# A minibinder for a Sporomusa mobile element protein

The target is a mobile element protein from Sporomusa, or possibly one domain of it: MGRYTKTLYKLTKANQMTALYGEFILKARSSCERDYYFRLQANWLRKAEALEARLRGLSRKGRRRDA

The starting binder is: MKKEKFKTIKEEFREIKELARELGDENGYKITKSGDNLINSAIKNGGEDLPLESLEVIIEDNKDEIEKLKKRLKKKKKKQ

Structure prediction before any mutation:
Amino acid sequence: MGRYTKTLYKLTKANQMTALYGEFILKARSSCERDYYFRLQANWLRKAEALEARLRGLSRKGRRRDA
Amino acid sequence: MKKEKFKTIKEEFREIKELARELGDENGYKITKSGDNLINSAIKNGGEDLPLESLEVIIEDNKDEIEKLKKRLKKKKKKQ
């Protein structure tokens, strides 16, 4: 679809994965498990933050109005 | 079974590490190394610490990551 809608979809996924691995951290039974899930969560959160910044750009700038 | 899923995850980690090296993706490589430590530890302990549900999530997340890395590598080769 459009660039804004595609980015919003990716952000939704990234937020879902961030929350999922947060749950995995809380349920983890070993430090190896917690370390791995924490690293995954941090990486998904980084992706989510970048996507949020992209959405703000698409909403504010005239670029998304090129239709 | 968990044993088959451990094998699948190790194969996926190997592929991700290879792709990450080609792309210079240090963060992806470090995350995957942490995952190797987890799986190797779990195999030694008979898999008691890792629920089947968690393994299934990891497998699917790895599949998505492999697809993404392959696309990035294609783009990189195309620009060369």
């Amino acid at each position: 679809m459009g660039r804004y809608t595609k980015t919003l979809y990716k952000l939704t996924k990234a937020n879902q994965m961030t929350a999922l691995y947060g749950e995995f951290i809380l349920k983890a039974r070993s430090s190896c498990e917690r370390d791995y899930y924490f690293r995954l969560q941090a990486n998904w959160l980084r992706k989510a933050e970048a996507l949020e910044a992209r959405l703000r750009g698409l909403s504010r700038k005239g670029r998304r109005r090129d239709a | 079974m968990k044993k088959e899923k451990f094998k699948t995850i190790k194969e996926e980690f190997r592929e991700i590490k290879e792709l990450a090296r080609e792309l210079g993706d240090e963060n992806g490589y470090k995350i995957t190394k942490s995952g190797d430590n987890l799986i190797n530890s779990a195999i030694k302990n008979g898999g008691e610490d890792l629920p089947l549900e968690s393994l299934e999530v990891i497998i699917e997340d790895n599949k998505d990551e492999i697809e993404k890395l392959k696309k990035r590598l294609k783009k990189k080769k195309k620009k060369q």

All structures and effects described here are a model's predictions, plausible but untested by experiment.

## The binder's second helix

The first variant, S34N/I58L, is predicted to bind far worse than the starting design, the initial incumbent. Binder S34 normally donates a hydrogen bond to target D35, and both it and I58, on helix 3, rest against target Y36. The variant has no reliable bound arrangement. A longer polar group or a differently branched hydrophobe may fit poorly around the tyrosine, but their effects cannot be separated.

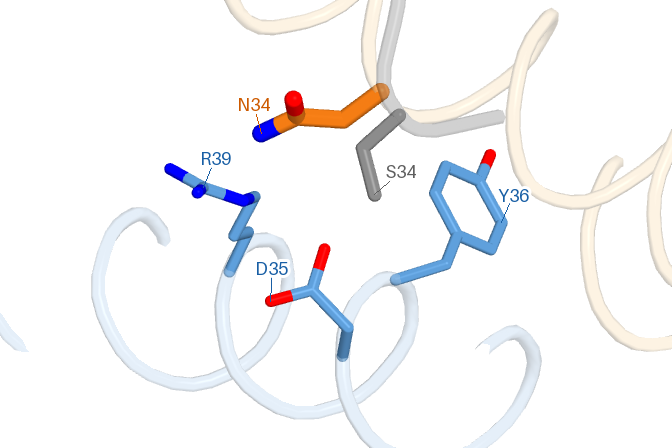
S34N near target D35, Y36 and R39, overlaid on the earlier pose, with the old side chain gray, the new one orange and target residues blue. In every panel, a dashed line is a polar contact in that particular model; some don't hold up in repeat predictions, and the text doesn't count them.

With N27M, predicted affinity is much lower. The binder's asparagine on helix 2 forms a hydrogen bond to target N43, which methionine cannot readily replace. The model finds no convincing complex, suggesting that in this background the bond helps position the helix.

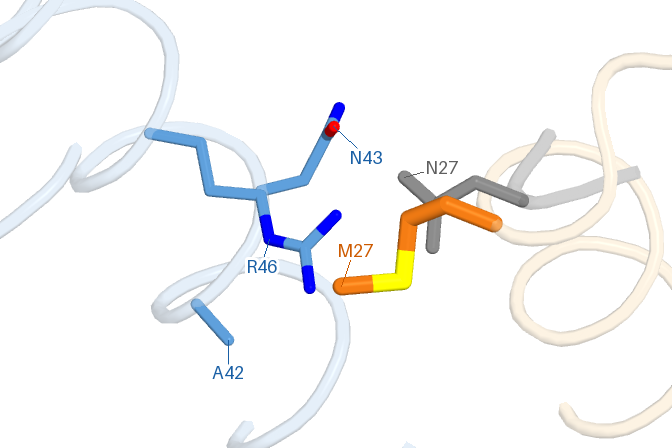
N27M beside target A42, N43 and R46.

## The target's aromatic surface and its surroundings

V57F ranks worse than the incumbent. On binder helix 3, valine nestles against target L20, Y21 and F24. Phenylalanine keeps the aromatic partners but trades L20 for Y37. Binder S54 also loses its packing on target F24, and binder D61 its packing on target M17 and Y21, so the large ring probably crowds its neighbours out of place.

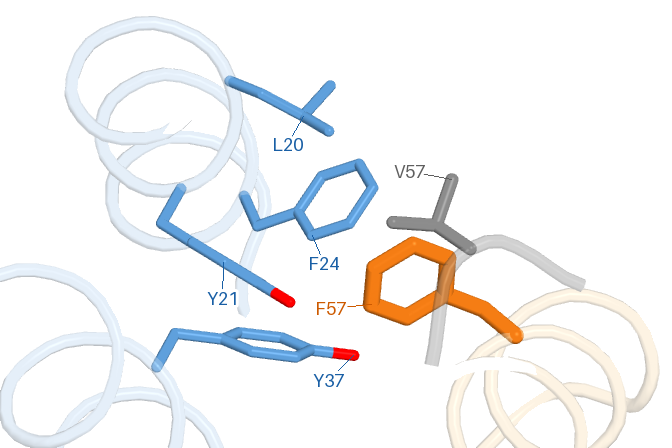
V57F among target L20, Y21, F24 and Y37.

L50Y/V57K is predicted to destabilize the complex severely. The binder's loop residue L50 ordinarily leans on target E33, but the variant's placement is too uncertain to read contacts. Putting a charged lysine into the hydrophobic site of V57 is a plausible cause, though the bulkier loop residue may contribute.

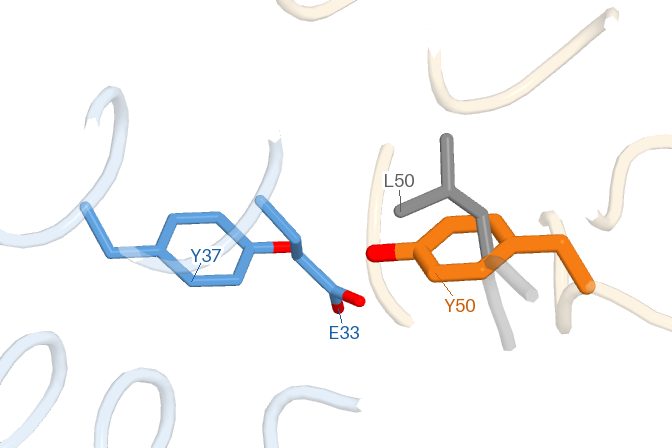
L50Y near target E33 and Y37, overlaid on the earlier pose.

F13L is predicted to bind better and becomes the incumbent. On binder helix 1, phenylalanine lies against target Y36, whereas leucine only grazes it. Less contact does not itself explain a gain; perhaps the smaller residue lets the binder's helices settle more comfortably around the tyrosine.

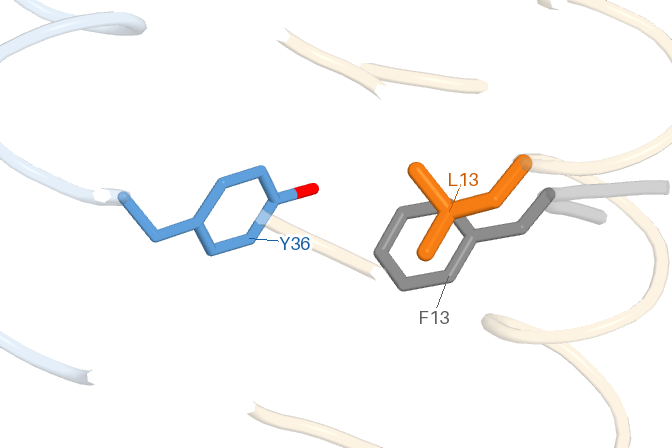
F13L beside target Y36.

N27M/S54V, added to F13L, scores above the incumbent and replaces it. Binder M27 gives up the hydrogen bond to target N43 but lies along A42, N43 and R46, whose side chains offer carbon surface to a flexible hydrophobe. On helix 3, V54 keeps serine's contact with target F24 and adds Y37, a natural setting for a nonpolar group. Neither mutation can take sole credit, and the earlier result for N27M shows that its value depends on the rest of the binder.

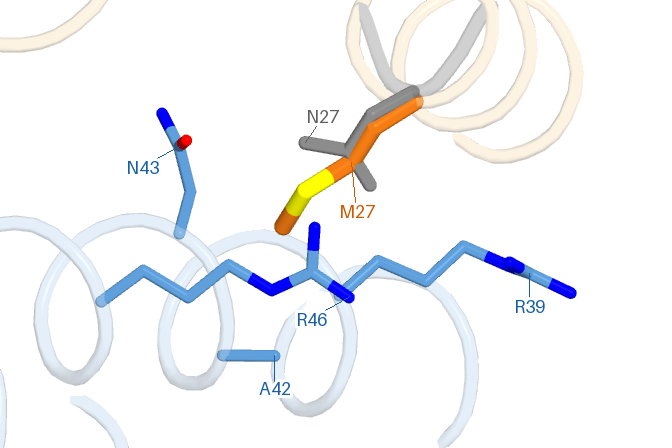
N27M with target R39, A42, N43 and R46.

## Polar contacts along the two helices

For M27D/D61E, predicted affinity is far lower. Binder D27 only brushes target R46, and the opposite charges apparently do not compensate for methionine's lost packing. On helix 3, E61 preserves aspartate's hydrogen bonds and packing with target Y21 and W44 but loses M17, while binder V57 slips off Y21. Keeping the hydrogen bonds is thus not enough.

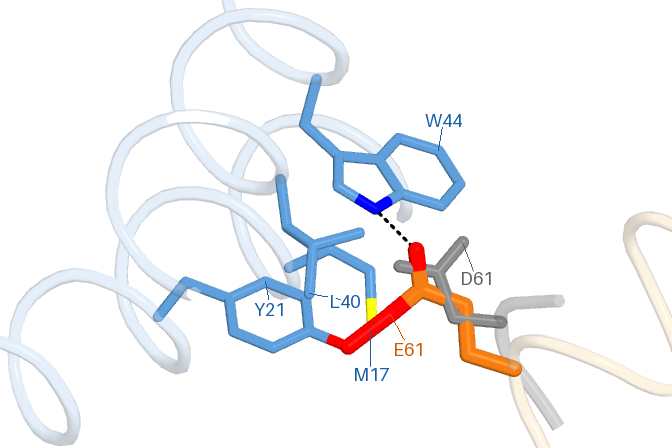
D61E with target M17, Y21, L40 and W44.

M27S/S34R ranks much worse, and the model cannot place it with confidence. Serine is probably too short to cover the target surface under M27. In the incumbent, binder S34 forms hydrogen bonds to target D35 and the backbone of Y36, a close approach that arginine would struggle to match despite a charge complementary to D35.

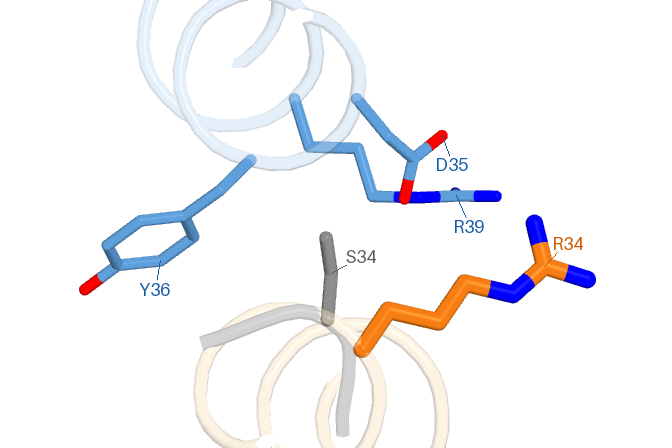
S34R near target D35, Y36 and R39, overlaid on the earlier pose.

S34V/D61I is predicted to bind much worse. No dependable complex emerges. Both mutations remove hydrogen-bonding groups: the hydroxyl that meets target D35 and Y36, and the carboxylate that accepts bonds from target Y21 and W44. Nonpolar replacements could leave those partners unsatisfied.

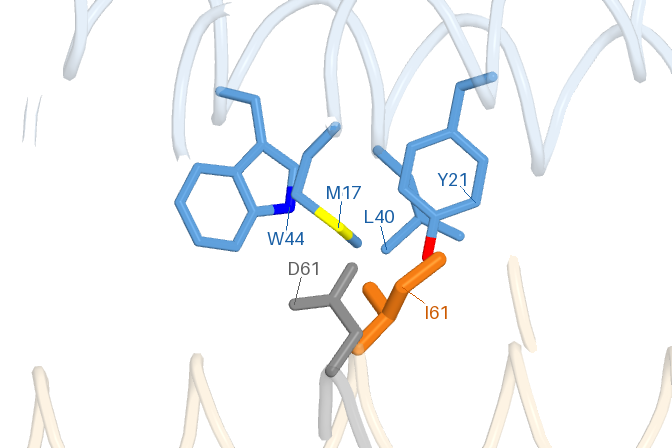
D61I near target M17, Y21, L40 and W44, overlaid on the earlier pose.

## The site facing target L20, Y21 and F24

M27D/V57A scores far below the incumbent. Binder D27 again makes only glancing contact with target R46, while A57 retains F24 but no longer reaches L20 or Y21. Both helices lose nonpolar contact, and either loss could account for the result.

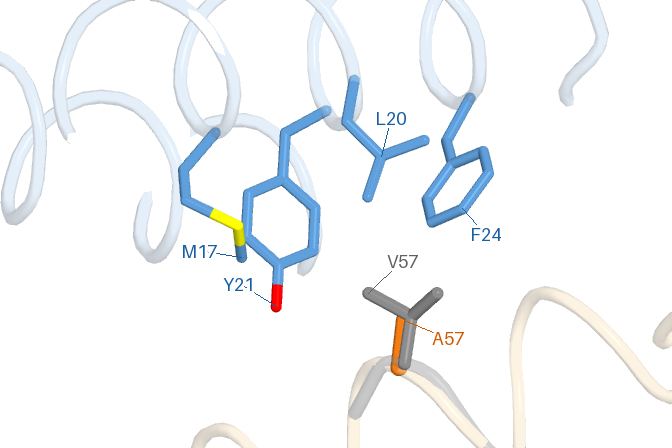
V57A facing target M17, L20, Y21 and F24.

V57I/K68E leaves predicted affinity essentially unchanged, so the incumbent stays. Isoleucine keeps target L20 and F24 but loses Y21. Near the end of binder helix 3, the charge reversal removes a likely repulsion from target K47, yet E68 finds no lasting partner. Elsewhere, binder D25 forms a salt bridge with target R46 and binder E65 a hydrogen bond with target N43, while binder R72 approaches the like charge of R46. Gains and losses may cancel.

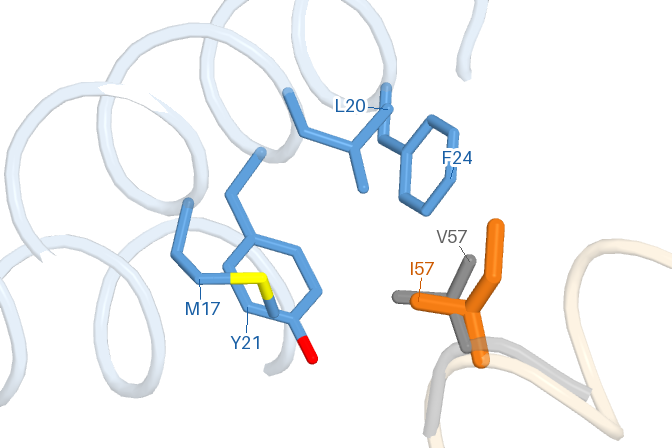
V57I facing target M17, L20, Y21 and F24.

V57M is predicted to destabilize the complex. Like isoleucine, methionine touches target L20 and F24 but misses Y21, suggesting that a compact, branched side chain fits better than a long, flexible one. The same new contacts of binder D25, E65 and R72 appear, so they do not require K68E and do not guarantee a gain.

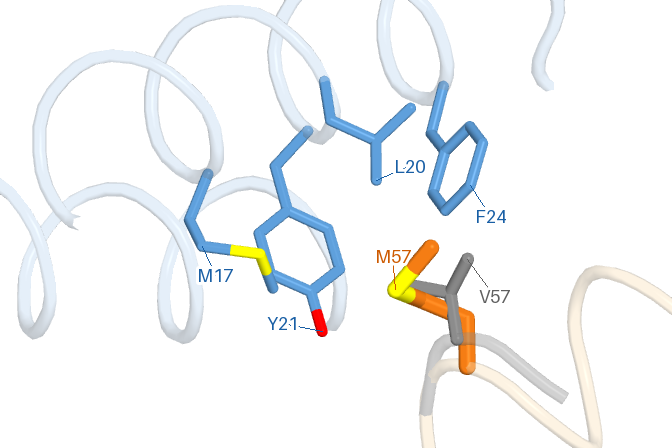
V57M facing target M17, L20, Y21 and F24.

## Around target Y36 and Y37

L38Y/K68Y ranks about level with the incumbent and is not carried forward. On binder helix 2, L38 sits against target C32, E33 and Y36; tyrosine drops C32 but adds packing and a hydrogen bond with Y37. Binder Y68 lies against target K47, replacing a clash of like charges. The D25, E65 and R72 contacts recur, but binder I31 loses target L40 and binder V57 loses target Y21, possibly offsetting the additions.

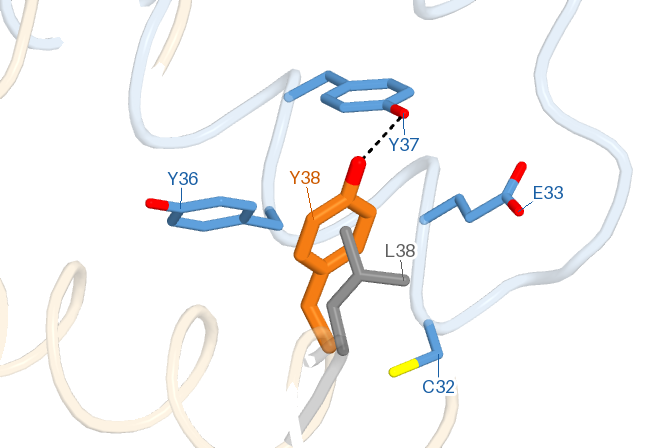
L38Y with target C32, E33, Y36 and Y37.

L38Q/E65Y is predicted to bind far worse, with no trustworthy binding geometry. Glutamine puts a polar amide where leucine supplies nonpolar packing, and tyrosine cannot keep the salt bridge from binder E65 to target K47. Either could be responsible.

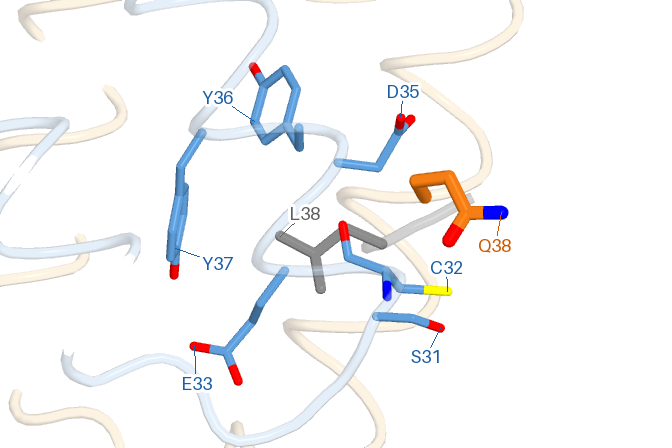
L38Q near target S31, C32, E33, D35, Y36 and Y37, overlaid on the earlier pose.

With V54D, predicted affinity is much lower and the binder's placement becomes uncertain. Valine lies against the rings of target F24 and Y37, where aspartate would probably shed water without gaining a compensating charge. Since the starting design accommodates serine here, charge is a likelier problem than polarity alone.

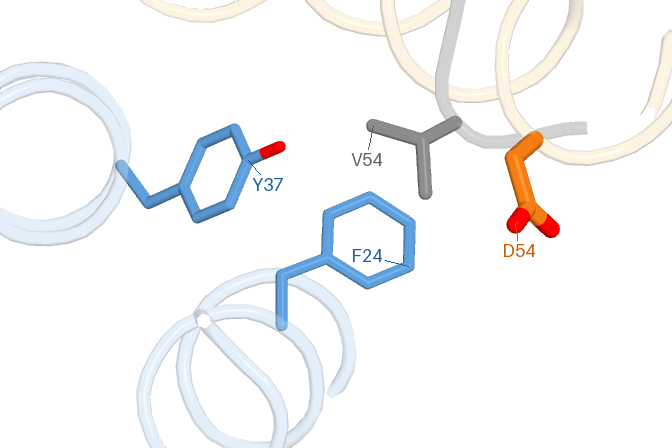
V54D near target F24 and Y37, overlaid on the earlier pose.

S34R/D61V scores far below the incumbent. The model offers no clear complex to inspect, but arginine would crowd the approach to target D35 and Y36, and valine cannot accept hydrogen bonds from target Y21 and W44.

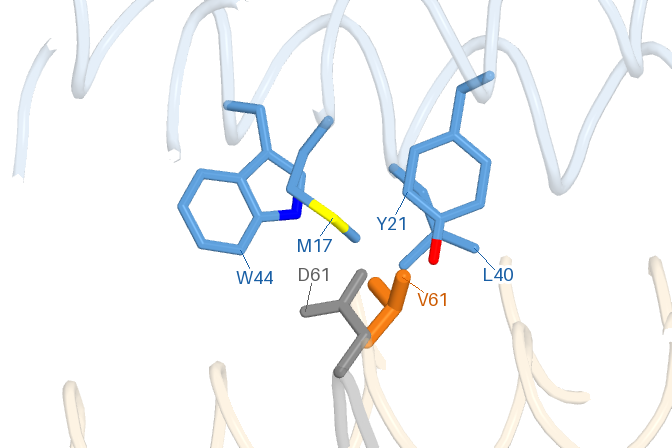
D61V near target M17, Y21, L40 and W44, overlaid on the earlier pose.

S34V/N62L ranks far worse and yields no reliable complex. Binder N62, on helix 3, only skims target Y36 and L40, so the loss of the S34 hydroxyl is the more obvious suspect. Every variant that replaces S34 fares badly, although each carries a second mutation.

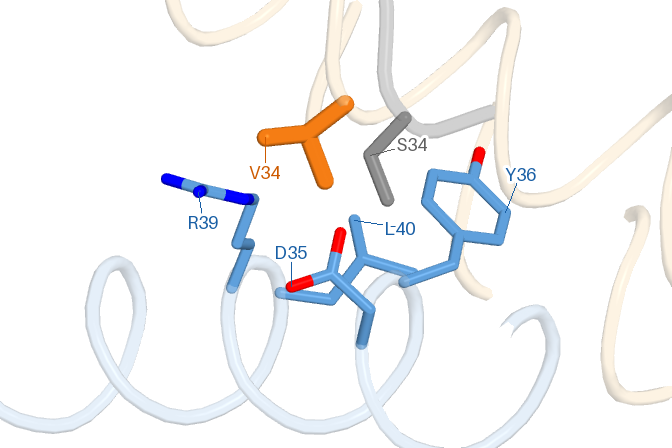
S34V near target D35, Y36, R39 and L40, overlaid on the earlier pose.

## The binder's first helix

L13F, which restores the starting residue, is predicted to destabilize the complex greatly. Phenylalanine regains contact with target Y36, but binder M27 loses target A42 and N43, and binder S34 loses its bond to the Y36 backbone. This supports the inference that the larger ring keeps helix 2 from seating properly.

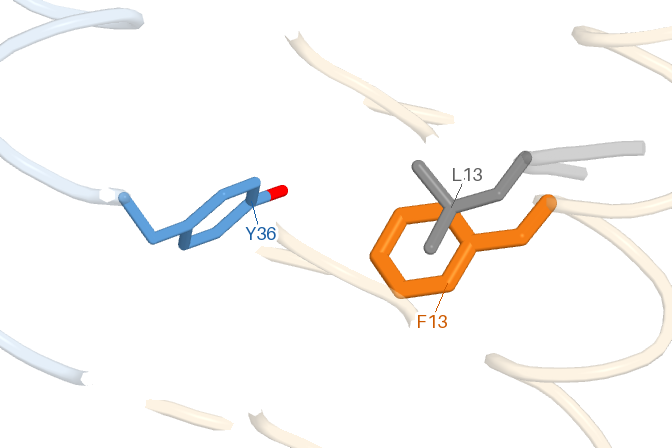
L13F beside target Y36.

L13F/V57N is predicted to bind far worse, and the binder shifts on the target. F13 has no persistent contact, while N57 leaves the valine's site for target M17 and W44. Binder K30, S34 and L38 pick up target C32, E33 and Y21 respectively, but M27 loses its whole patch. L13F alone already ranks far worse, so the asparagine's share is unclear.

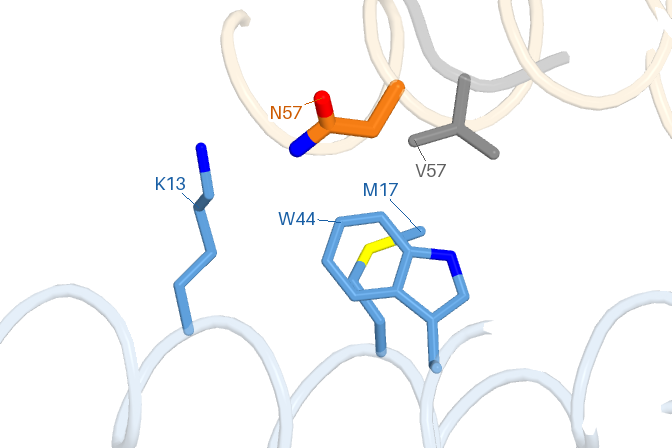
V57N with target K13, M17 and W44, with the old binder overlaid on the new pose.

## What the target asks of a binder

The best design carries F13L/N27M/S54V. It is predicted to bind far better than the start, with a confidently modelled interface: MKKEKFKTIKEELREIKELARELGDEMGYKITKSGDNLINSAIKNGGEDLPLEVLEVIIEDNKDEIEKLKKRLKKKKKKQ

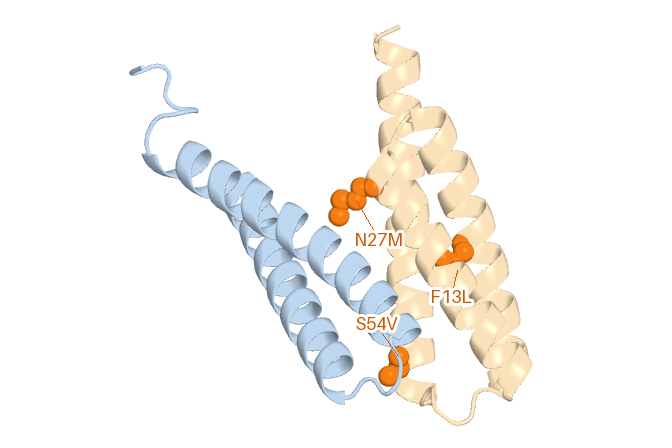
The final complex, with the target pale blue, the binder pale orange and side chains that differ from the start as orange spheres.

The predictions favor closely fitted nonpolar side chains on binder helices 2 and 3. Valines at 54 and 57 together cover target L20, Y21, F24 and Y37, while binder I31, L38 and I58 surround target Y36. Methionine at 27 suits target A42, N43 and R46 when accompanied by L13 and V54. Isoleucine at 57 and tyrosine at 38 appear tolerable in the combinations tried.

The favored polar residues are short: serine at 34 for target D35 and the Y36 backbone, and aspartate at 61 for target Y21 and W44, though the evidence for both comes from paired mutations. Binder D64 and E65 supply salt bridges to target K13 and K47, while removing the positive charge at 68 brings no evident gain.

The clearest things to avoid are phenylalanine at 13, aspartate at 54, and phenylalanine or methionine at 57. Throughout, the model prefers side chains that let their neighbours keep their contacts.